How does a binder take hold of a tryptophan that shares its patch of surface with an aspartate and an arginine? The tryptophan belongs to phytanoyl-CoA dioxygenase from Pirellulaceae, the target here, perhaps seen as just one of its domains. The binder is a nanobody. Everything said here about binding, structures and outcomes alike, comes from computation, not measurement.

Target sequence: MSGLNKSLEEAGYAMLPGVFSPGQMQTLGTRLIAELEAHPGPTVLKSRGRVYGSRNLLAAAPWLVDVARTPLLLENLQSVLGDEVGLVRGLFFDKPPDRTWSLPWHRDRTIAVQDNTIPSRHFDNPTRKAGIAHLEASETLLASMLTLRIHLDAMTFENGPLSVIPGSHLLDVAKEHPAVVLSAQPGDVLAMRPLLSHASSMSKEGTTAHRRIVHLEFAAARSLPDGVQWHDYLSLVDR

Starting nanobody: QVQLVESGGGLVQPGRSLRLSCAASGYNIQFSSAAWYRQAPGKQRELVASIGAFGDTKYADSVKGRFTISRDNGKNTVYLQMNSLKPEDTAVYYCNVGSGKYWGQGTQVTVSS

Predicted structure:
Amino acid sequence: MSGLNKSLEEAGYAMLPGVFSPGQMQTLGTRLIAELEAHPGPTVLKSRGRVYGSRNLLAAAPWLVDVARTPLLLENLQSVLGDEVGLVRGLFFDKPPDRTWSLPWHRDRTIAVQDNTIPSRHFDNPTRKAGIAHLEASETLLASMLTLRIHLDAMTFENGPLSVIPGSHLLDVAKEHPAVVLSAQPGDVLAMRPLLSHASSMSKEGTTAHRRIVHLEFAAARSLPDGVQWHDYLSLVDR
Amino acid sequence: QVQLVESGGGLVQPGRSLRLSCAASGYNIQFSSAAWYRQAPGKQRELVASIGAFGDTKYADSVKGRFTISRDNGKNTVYLQMNSLKPEDTAVYYCNVGSGKYWGQGTQVTVSS
């Protein structure tokens, strides 16, 4: 079992350092923002005329599936999720210097689906976000998923870093664990389980730093219970 | 809207070289995978070479050491340099980008003495 698999099982996250170069992240970020600015819509989030996020990244940037197919990432995704692994949701977030934000402690419990009105014991709490149907997925399904966060900029103490509670993805363990503040360089990739408890703070006043991430969610199988279907399922293995 | 135009094919003698080009329009190839496939008469189409979003390459065993796939993102173009050509390389060569989504029309390569 790889060191990544052990870290994900025990801590619920692992940092993959140096997967991409800083130059690759600069180029990727420039292209992504230009595409989002050229094709605005309800899924593109703006402040003071500038894009700071997107909730439906795969519609605007389907080429991200090929970024995820980078050999190091693909090998790790297949090791954790198997040979049917697919990309099911993409999000972009920034904390720009002139607009910062925070998120309280939470777990990522929602998935994007085609139709959230299908009755099922396996899904709860239908919602709609920017026109896209969502459901809360079962803890069993969420435990078989993986998130990759690609850092386009450094994540430091200055720009609202992510905090996690190691082991908190294991919901049957009633222990308090100290939070850990994470750091990253451009091109580092954070792997994390959806059920990992995490939070982010606001950027420090006076910073000039952005904190842009591409957040990609992966599932182990196309099939969902009771006829529910993923909104998107982009297979990483050519078939 | 999306077009892939292959060029550079032709008739050449064994041992010679050709360079195939695949110019894309209406689709930005940056961060996409690209590949060259070939199909000889009466045979199924086969992968010749592929290049990933960040430059990782794979080759069919029959062409390793002789063919080189490359890309120029500034020209939005994918290349296949084919050296030491053999009669067995005779086929129509197809460009593919976007993991099978977009295909070119094909360009004929004929290697004959």

Residues are numbered sequentially along each chain. The tryptophan is the target's Trp63, with Asp66 and Arg31 nearby. In the starting design, the first reference, binder Phe31 lies against Thr27, Leu28 and Trp63, while Phe54 covers Phe20, Gln24 and Val67. Ser33 and Ser99 hydrogen-bond to Asp66. Each mutant below is built on the current reference, which changes only when a mutant ranks higher.

Q: Binder Phe31 packs against the target's Thr27, Leu28 and Trp63; its neighbor Ser32 only grazes Trp63 and Asp66. What happens with F31L/S32G?

A: The mutant comes out behind in the prediction, and the reference stays. Leu31 keeps all three of Phe31's partners, and Gly32 still makes only slight contact. Gln30 even gains Thr27, and Ala53 gains Val67. The contacts don't explain the loss.

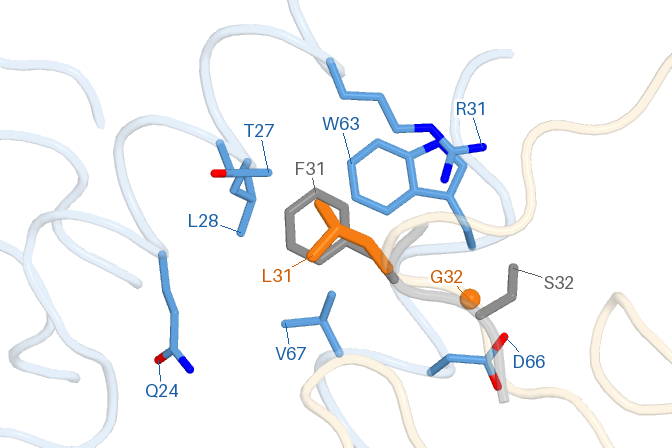
F31L and S32G near target Thr27, Leu28, Arg31 and Trp63, with old side chains gray, new ones orange and target residues blue. The close-ups each come from a single predicted structure, whose polar contacts are dashed; some don't hold up in repeat predictions, and the text doesn't count them.

Q: Ser32 has an acidic neighbor in target Asp66, and Gly98 in CDR3 lightly touches the same residue. Does S32R/G98H make more of it?

A: This mutant ranks lower, so the reference is kept. Arg32 does form a salt bridge with Asp66 and packs on Trp63, but His98 finds no steady partner and Ser99 loses its hydrogen bond to Asp66. Perhaps the new charge pair merely replaces an interaction that was already working.

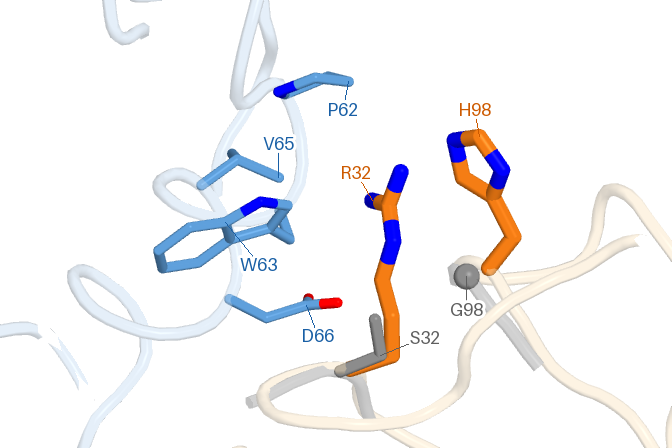
S32R and G98H beside target Pro62, Trp63, Val65 and Asp66.

Q: In CDR2, Ala53 rests on Asp66 and Phe54 packs on Phe20, Gln24 and Val67. Can both become branched aliphatics, A53I/F54V?

A: The pair is predicted to be harmful, by a large margin, and the reference stands. The model no longer settles on a reliable binding arrangement, so there are no new contacts to read. Valine is smaller than phenylalanine and has no ring, which may leave Phe54's site poorly filled; the two swaps were not separated.

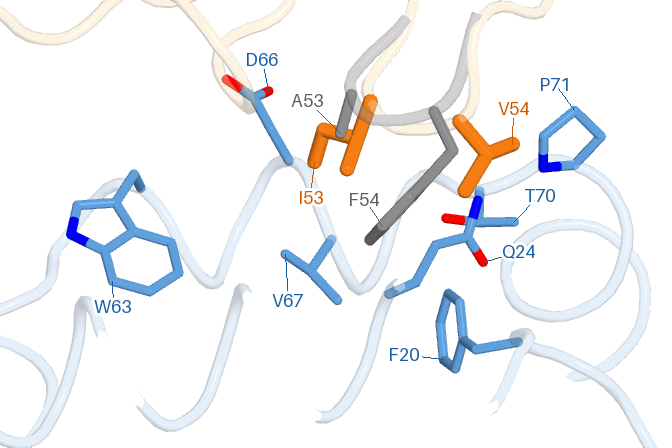
A53I and F54V laid onto the earlier design's pose, near target Phe20, Gln24, Asp66 and Val67.

Q: Asn28 packs on target Arg31, and Gln30 hydrogen-bonds to it through its own backbone. How does N28T/Q30S fare?

A: Predicted binding is greatly reduced, and the reference is unchanged. No dependable pose emerges. Gln30's bond doesn't use its side chain, so the known contacts give no clear reason for so large a fall.

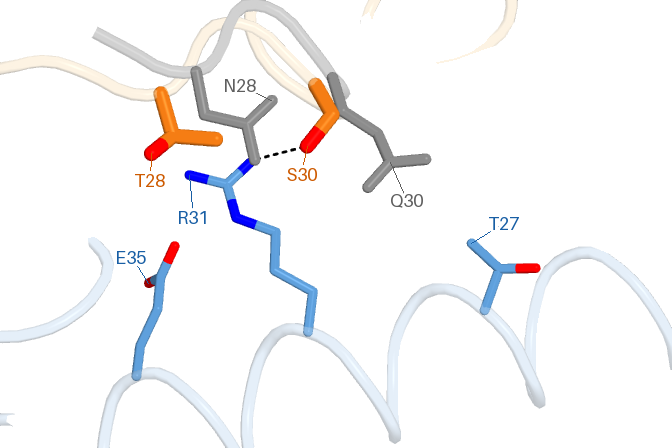
N28T and Q30S around target Thr27, Arg31 and Glu35.

Q: Now three sites change at once: Phe31 on its Thr27, Leu28 and Trp63 surface, Asp56 against Pro71, and Ser99 hydrogen-bonded to Asp66 and Arg69. What does F31M/D56P/S99V do?

A: It is computed to be strongly unfavorable, and the reference holds. The predicted complex is too uncertain to assign contacts. Valine can't hydrogen-bond through its side chain, so losing Ser99's polar links may contribute, though the share of each swap is unknown.

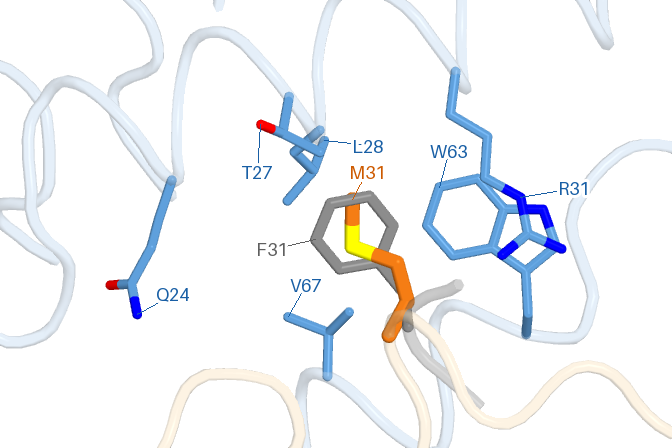
F31M near target Thr27, Leu28, Arg31 and Trp63.

Q: Ser33 hydrogen-bonds to Asp66 with both backbone and side chain, close to Phe31 and its hydrophobic partners. Can both residues shrink, as F31V/S33G?

A: The mutant falls far behind in the prediction, leaving the reference in place. Its binding mode can't be trusted. Glycine has no side chain to replace serine's hydrogen bond, a likely cost, but F31V may matter just as much.

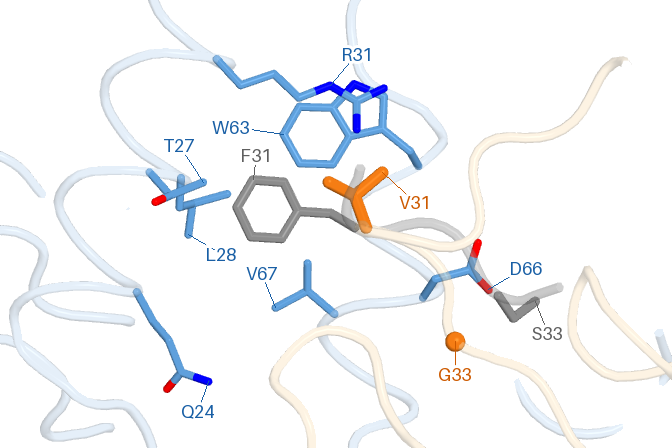
F31V and S33G facing target Thr27, Leu28, Trp63 and Asp66.

Q: What if one aromatic grows and the other becomes aliphatic? F31W/F54I alters the residue on Thr27, Leu28 and Trp63 together with the one on Phe20, Gln24 and Val67.

A: The combination ranks much lower, and the reference remains. The prediction offers no firm placement for either new side chain. Tryptophan may be too large for its site, or isoleucine may miss the ring it replaces; this mutant can't tell us which.

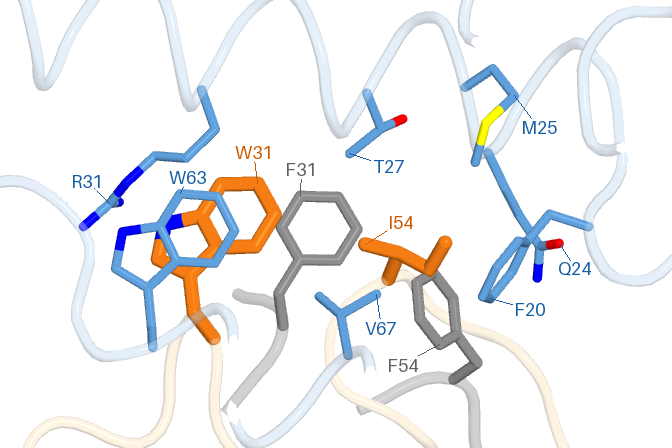
F31W and F54I near target Phe20, Gln24, Thr27, Trp63 and Val67.

Q: Phe31 can also become tryptophan while Asp56, which packs on Pro71, gives up its charge. Is F31W/D56N tolerated?

A: No: it is predicted to be severely harmful, and the reference carries on. Again the model finds no convincing interface. Asparagine is close to aspartate in size, so the bulkier Trp31 is a reasonable suspect, but not a proven one.

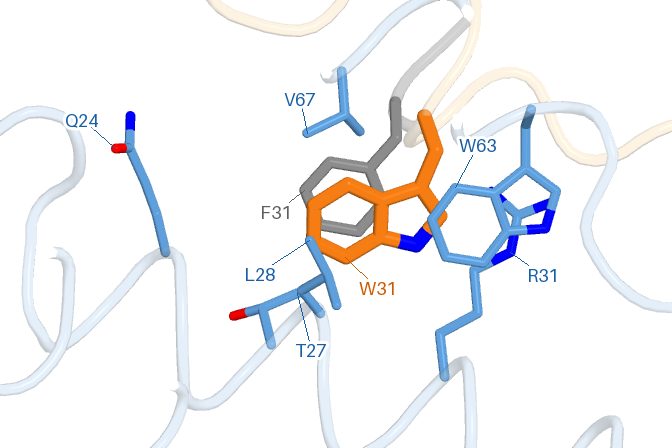
F31W laid onto the earlier design's pose, beside target Thr27, Leu28, Arg31 and Trp63.

Q: Three residues around Asp66 change in S33D/A53N/G98P: Ser33 hydrogen-bonds to it, Ala53 packs on it and Gly98 brushes it. What follows?

A: Predicted binding is sharply reduced, and the reference survives. The arrangement of the complex is left unresolved. Asp33 would bring a negative charge toward the negative Asp66, so repulsion is a plausible contributor among the three swaps.

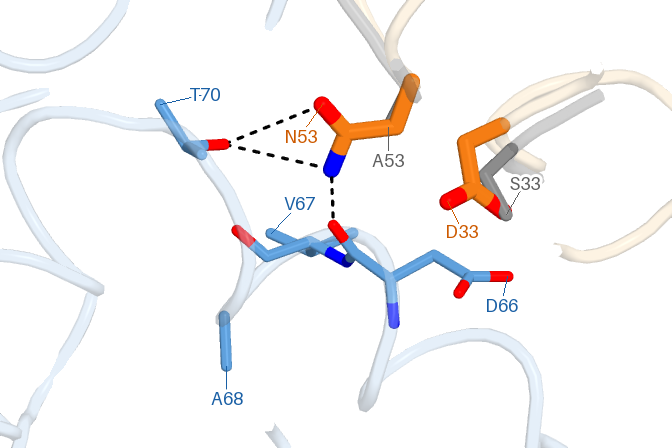
S33D and A53N near target Asp66, Val67, Ala68 and Thr70.

Q: Ile29 has no steady target contact, Ala53 packs on Asp66 and Asp56 packs on Pro71. How does I29L/A53P/D56S compare?

A: It comes out far behind, so the reference doesn't move. No trustworthy pose is available. With three swaps together and one of them away from the interface, the contacts can't say which is at fault.

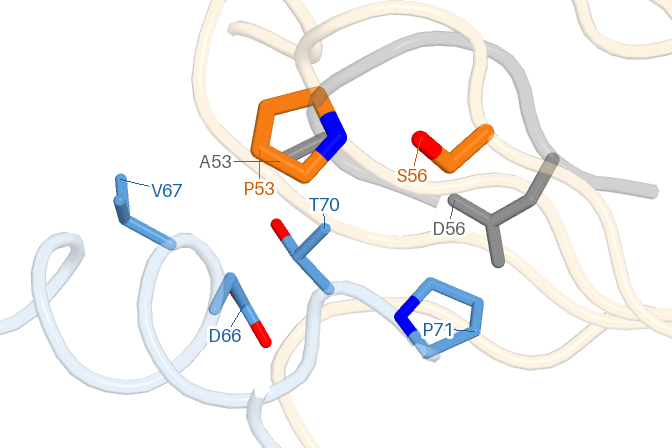
A53P and D56S near target Asp66, Val67, Thr70 and Pro71.

Q: Ala53 sits on Asp66, and Gly98 hardly reaches it. What does A53S/G98L bring?

A: This mutant ranks higher and becomes the new reference. Ser53's side chain hydrogen-bonds to the backbone of Asp66 and Val67, and the residue packs on Val67. Leu98 packs on Pro62 and Trp63, while Ser33 adds packing on Asp66. A polar group at 53 and a hydrophobic one at 98 both seem to suit their surroundings, though their shares are not separated.

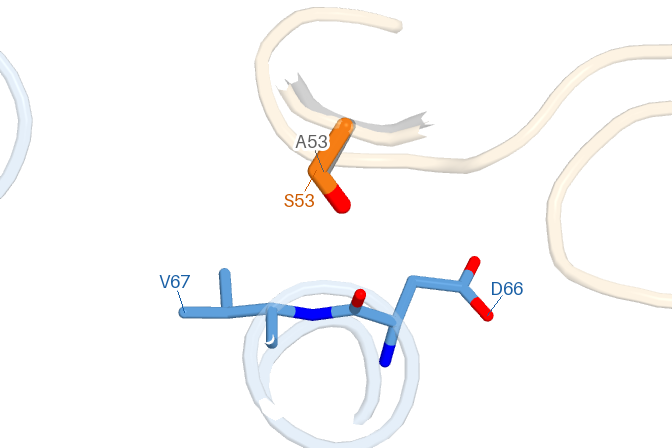
A53S beside target Asp66 and Val67.

Q: In this reference, Asn28 packs on Arg31 and both Asn28 and Gln30 hydrogen-bond to it through their backbones. Lys101 has no steady target contact. Does N28T/Q30L/K101L help?

A: It is computed to be heavily unfavorable, and the reference stays. No stable picture of the interface appears. The swaps leave the backbone in place, so the contacts alone don't account for the drop.

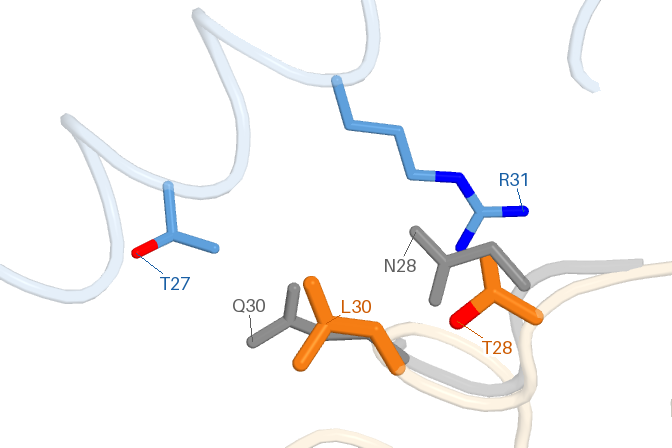
N28T and Q30L around target Thr27 and Arg31.

Q: Tyr27 lightly touches Arg31 and Trp63, Phe31 packs on Thr27, Leu28, Arg31 and Trp63, and Ser32 skims Trp63 and Asp66. What becomes of Y27F/F31L/S32W?

A: The mutant drops well below the reference, which is retained. Its pose is too doubtful to interpret. Trp32 is much larger than serine and may crowd the site, but the other swaps could share the blame.

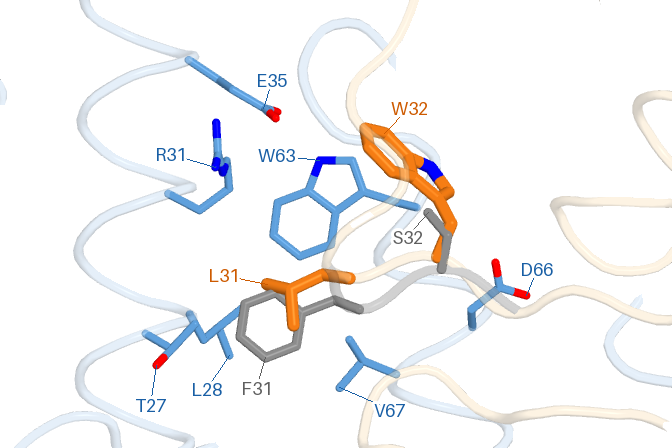
F31L and S32W near target Leu28, Arg31, Trp63 and Asp66.

Q: Ser53 hydrogen-bonds to the backbone of Asp66 and Val67. Can it grow to tyrosine alongside changes to Phe31, on Thr27, Leu28, Arg31 and Trp63, and Phe54, on Phe20, Gln24 and Val67, as F31W/S53Y/F54I?

A: The result is predicted to be very harmful, and the reference is untouched. The modelled partners don't come together dependably. Two side chains grow, so crowding is possible, but no single swap can be singled out.

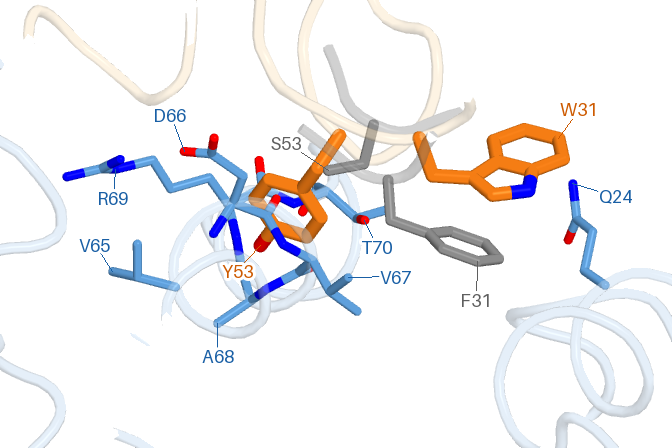
F31W and S53Y laid onto the earlier design's pose, near target Asp66, Val67, Ala68 and Arg69.

Q: Take F31L/S53P/S99Y. Phe31 packs on Thr27, Leu28, Arg31 and Trp63, Ser53 hydrogen-bonds to the backbone of Asp66 and Val67, and Ser99 hydrogen-bonds to Asp66 and Arg69. Do the new side chains repay what they replace?

A: Predicted binding is improved, and this mutant becomes the reference. Leu31 keeps Leu28, Arg31 and Trp63, and Pro53 packs on Asp66 and Val67. Tyr99 packs on Arg69, Val237 and Arg239; its side chain hydrogen-bonds to Val237's backbone, and its own backbone to Asp66. Phe54 loses Val67 and Asp56 loses Pro71. Tyr99's wider reach probably outweighs these losses, though the swaps were tested only together.

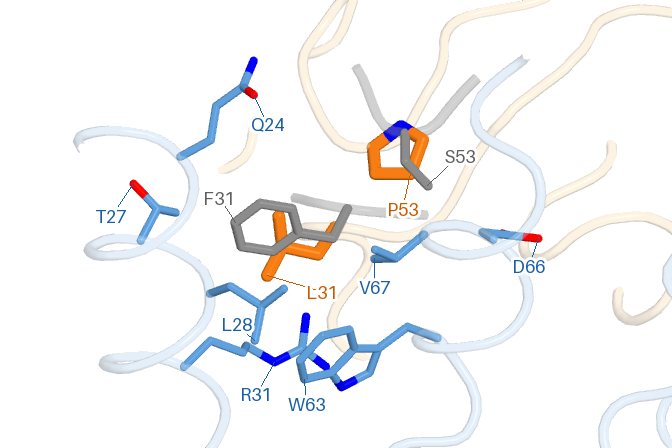
F31L and S53P near target Leu28, Arg31, Trp63, Asp66 and Val67.

Q: Ser33 hydrogen-bonds to Asp66 and packs on it, while Phe54 packs on Phe20 and Gln24. How does S33I/F54Q do?

A: It ranks far lower, and the reference is kept. The interface is no longer predicted with confidence. Isoleucine can't supply serine's side-chain hydrogen bond, and glutamine lacks phenylalanine's ring; either loss could matter.

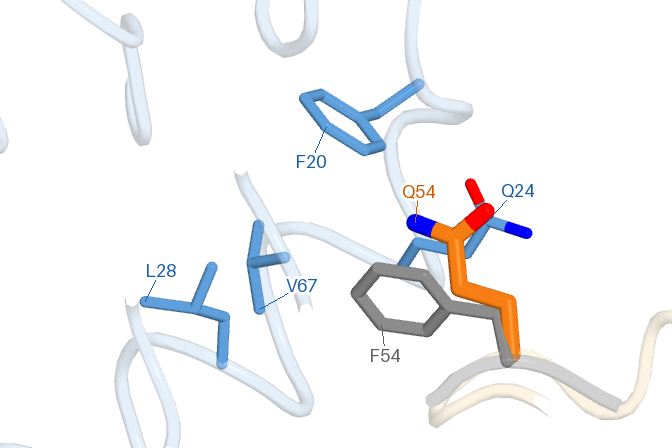
F54Q laid onto the earlier design's pose, near target Phe20, Gln24, Leu28 and Val67.

The last reference is therefore the best design overall. It carries F31L/A53P/G98L/S99Y relative to the start, ranks higher than the start, and has a confidently predicted interface.

Final nanobody: QVQLVESGGGLVQPGRSLRLSCAASGYNIQLSSAAWYRQAPGKQRELVASIGPFGDTKYADSVKGRFTISRDNGKNTVYLQMNSLKPEDTAVYYCNVLYGKYWGQGTQVTVSS

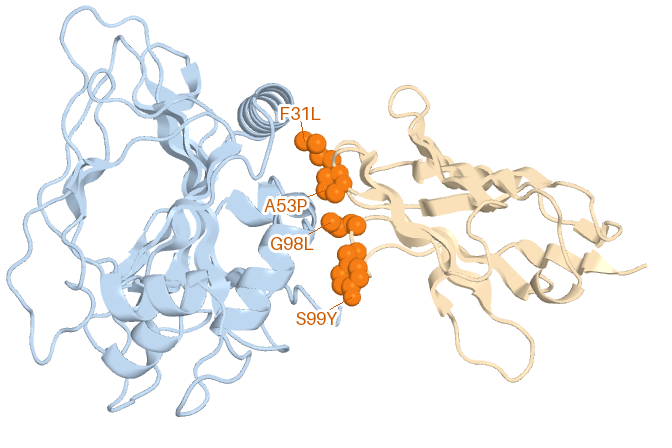
The whole final complex, with the target pale blue, the binder pale orange and the side chains that differ from the start as orange spheres.

So what does this target want from a binder? The predictions favor a hydrophobic residue at 98 to cover Pro62 and Trp63, and a tyrosine at 99 to reach Arg69, Val237 and Arg239. At 31, leucine works in the final setting, though it also appears in mutants that fall behind; every mutant with tryptophan, methionine or valine there does badly. Position 53 accepts serine or proline in the winning combinations, yet proline also appears in a losing one, so context matters.

Keeping Ser33 beside Asp66 and Phe54 over Phe20 and Gln24 looks prudent, since every mutant that changes either one falls far behind. The same caution covers Asn28 and Gln30 near Arg31, although their contacts don't reveal why. Asp56 is less clear: its replacements all sit in losing mutants, but the best design does without its contact to Pro71. The predictions advise against placing a negative charge at 33 or trading away Phe54's ring. Since nearly every lesson comes from combined swaps, each is a lead to test singly, not a rule.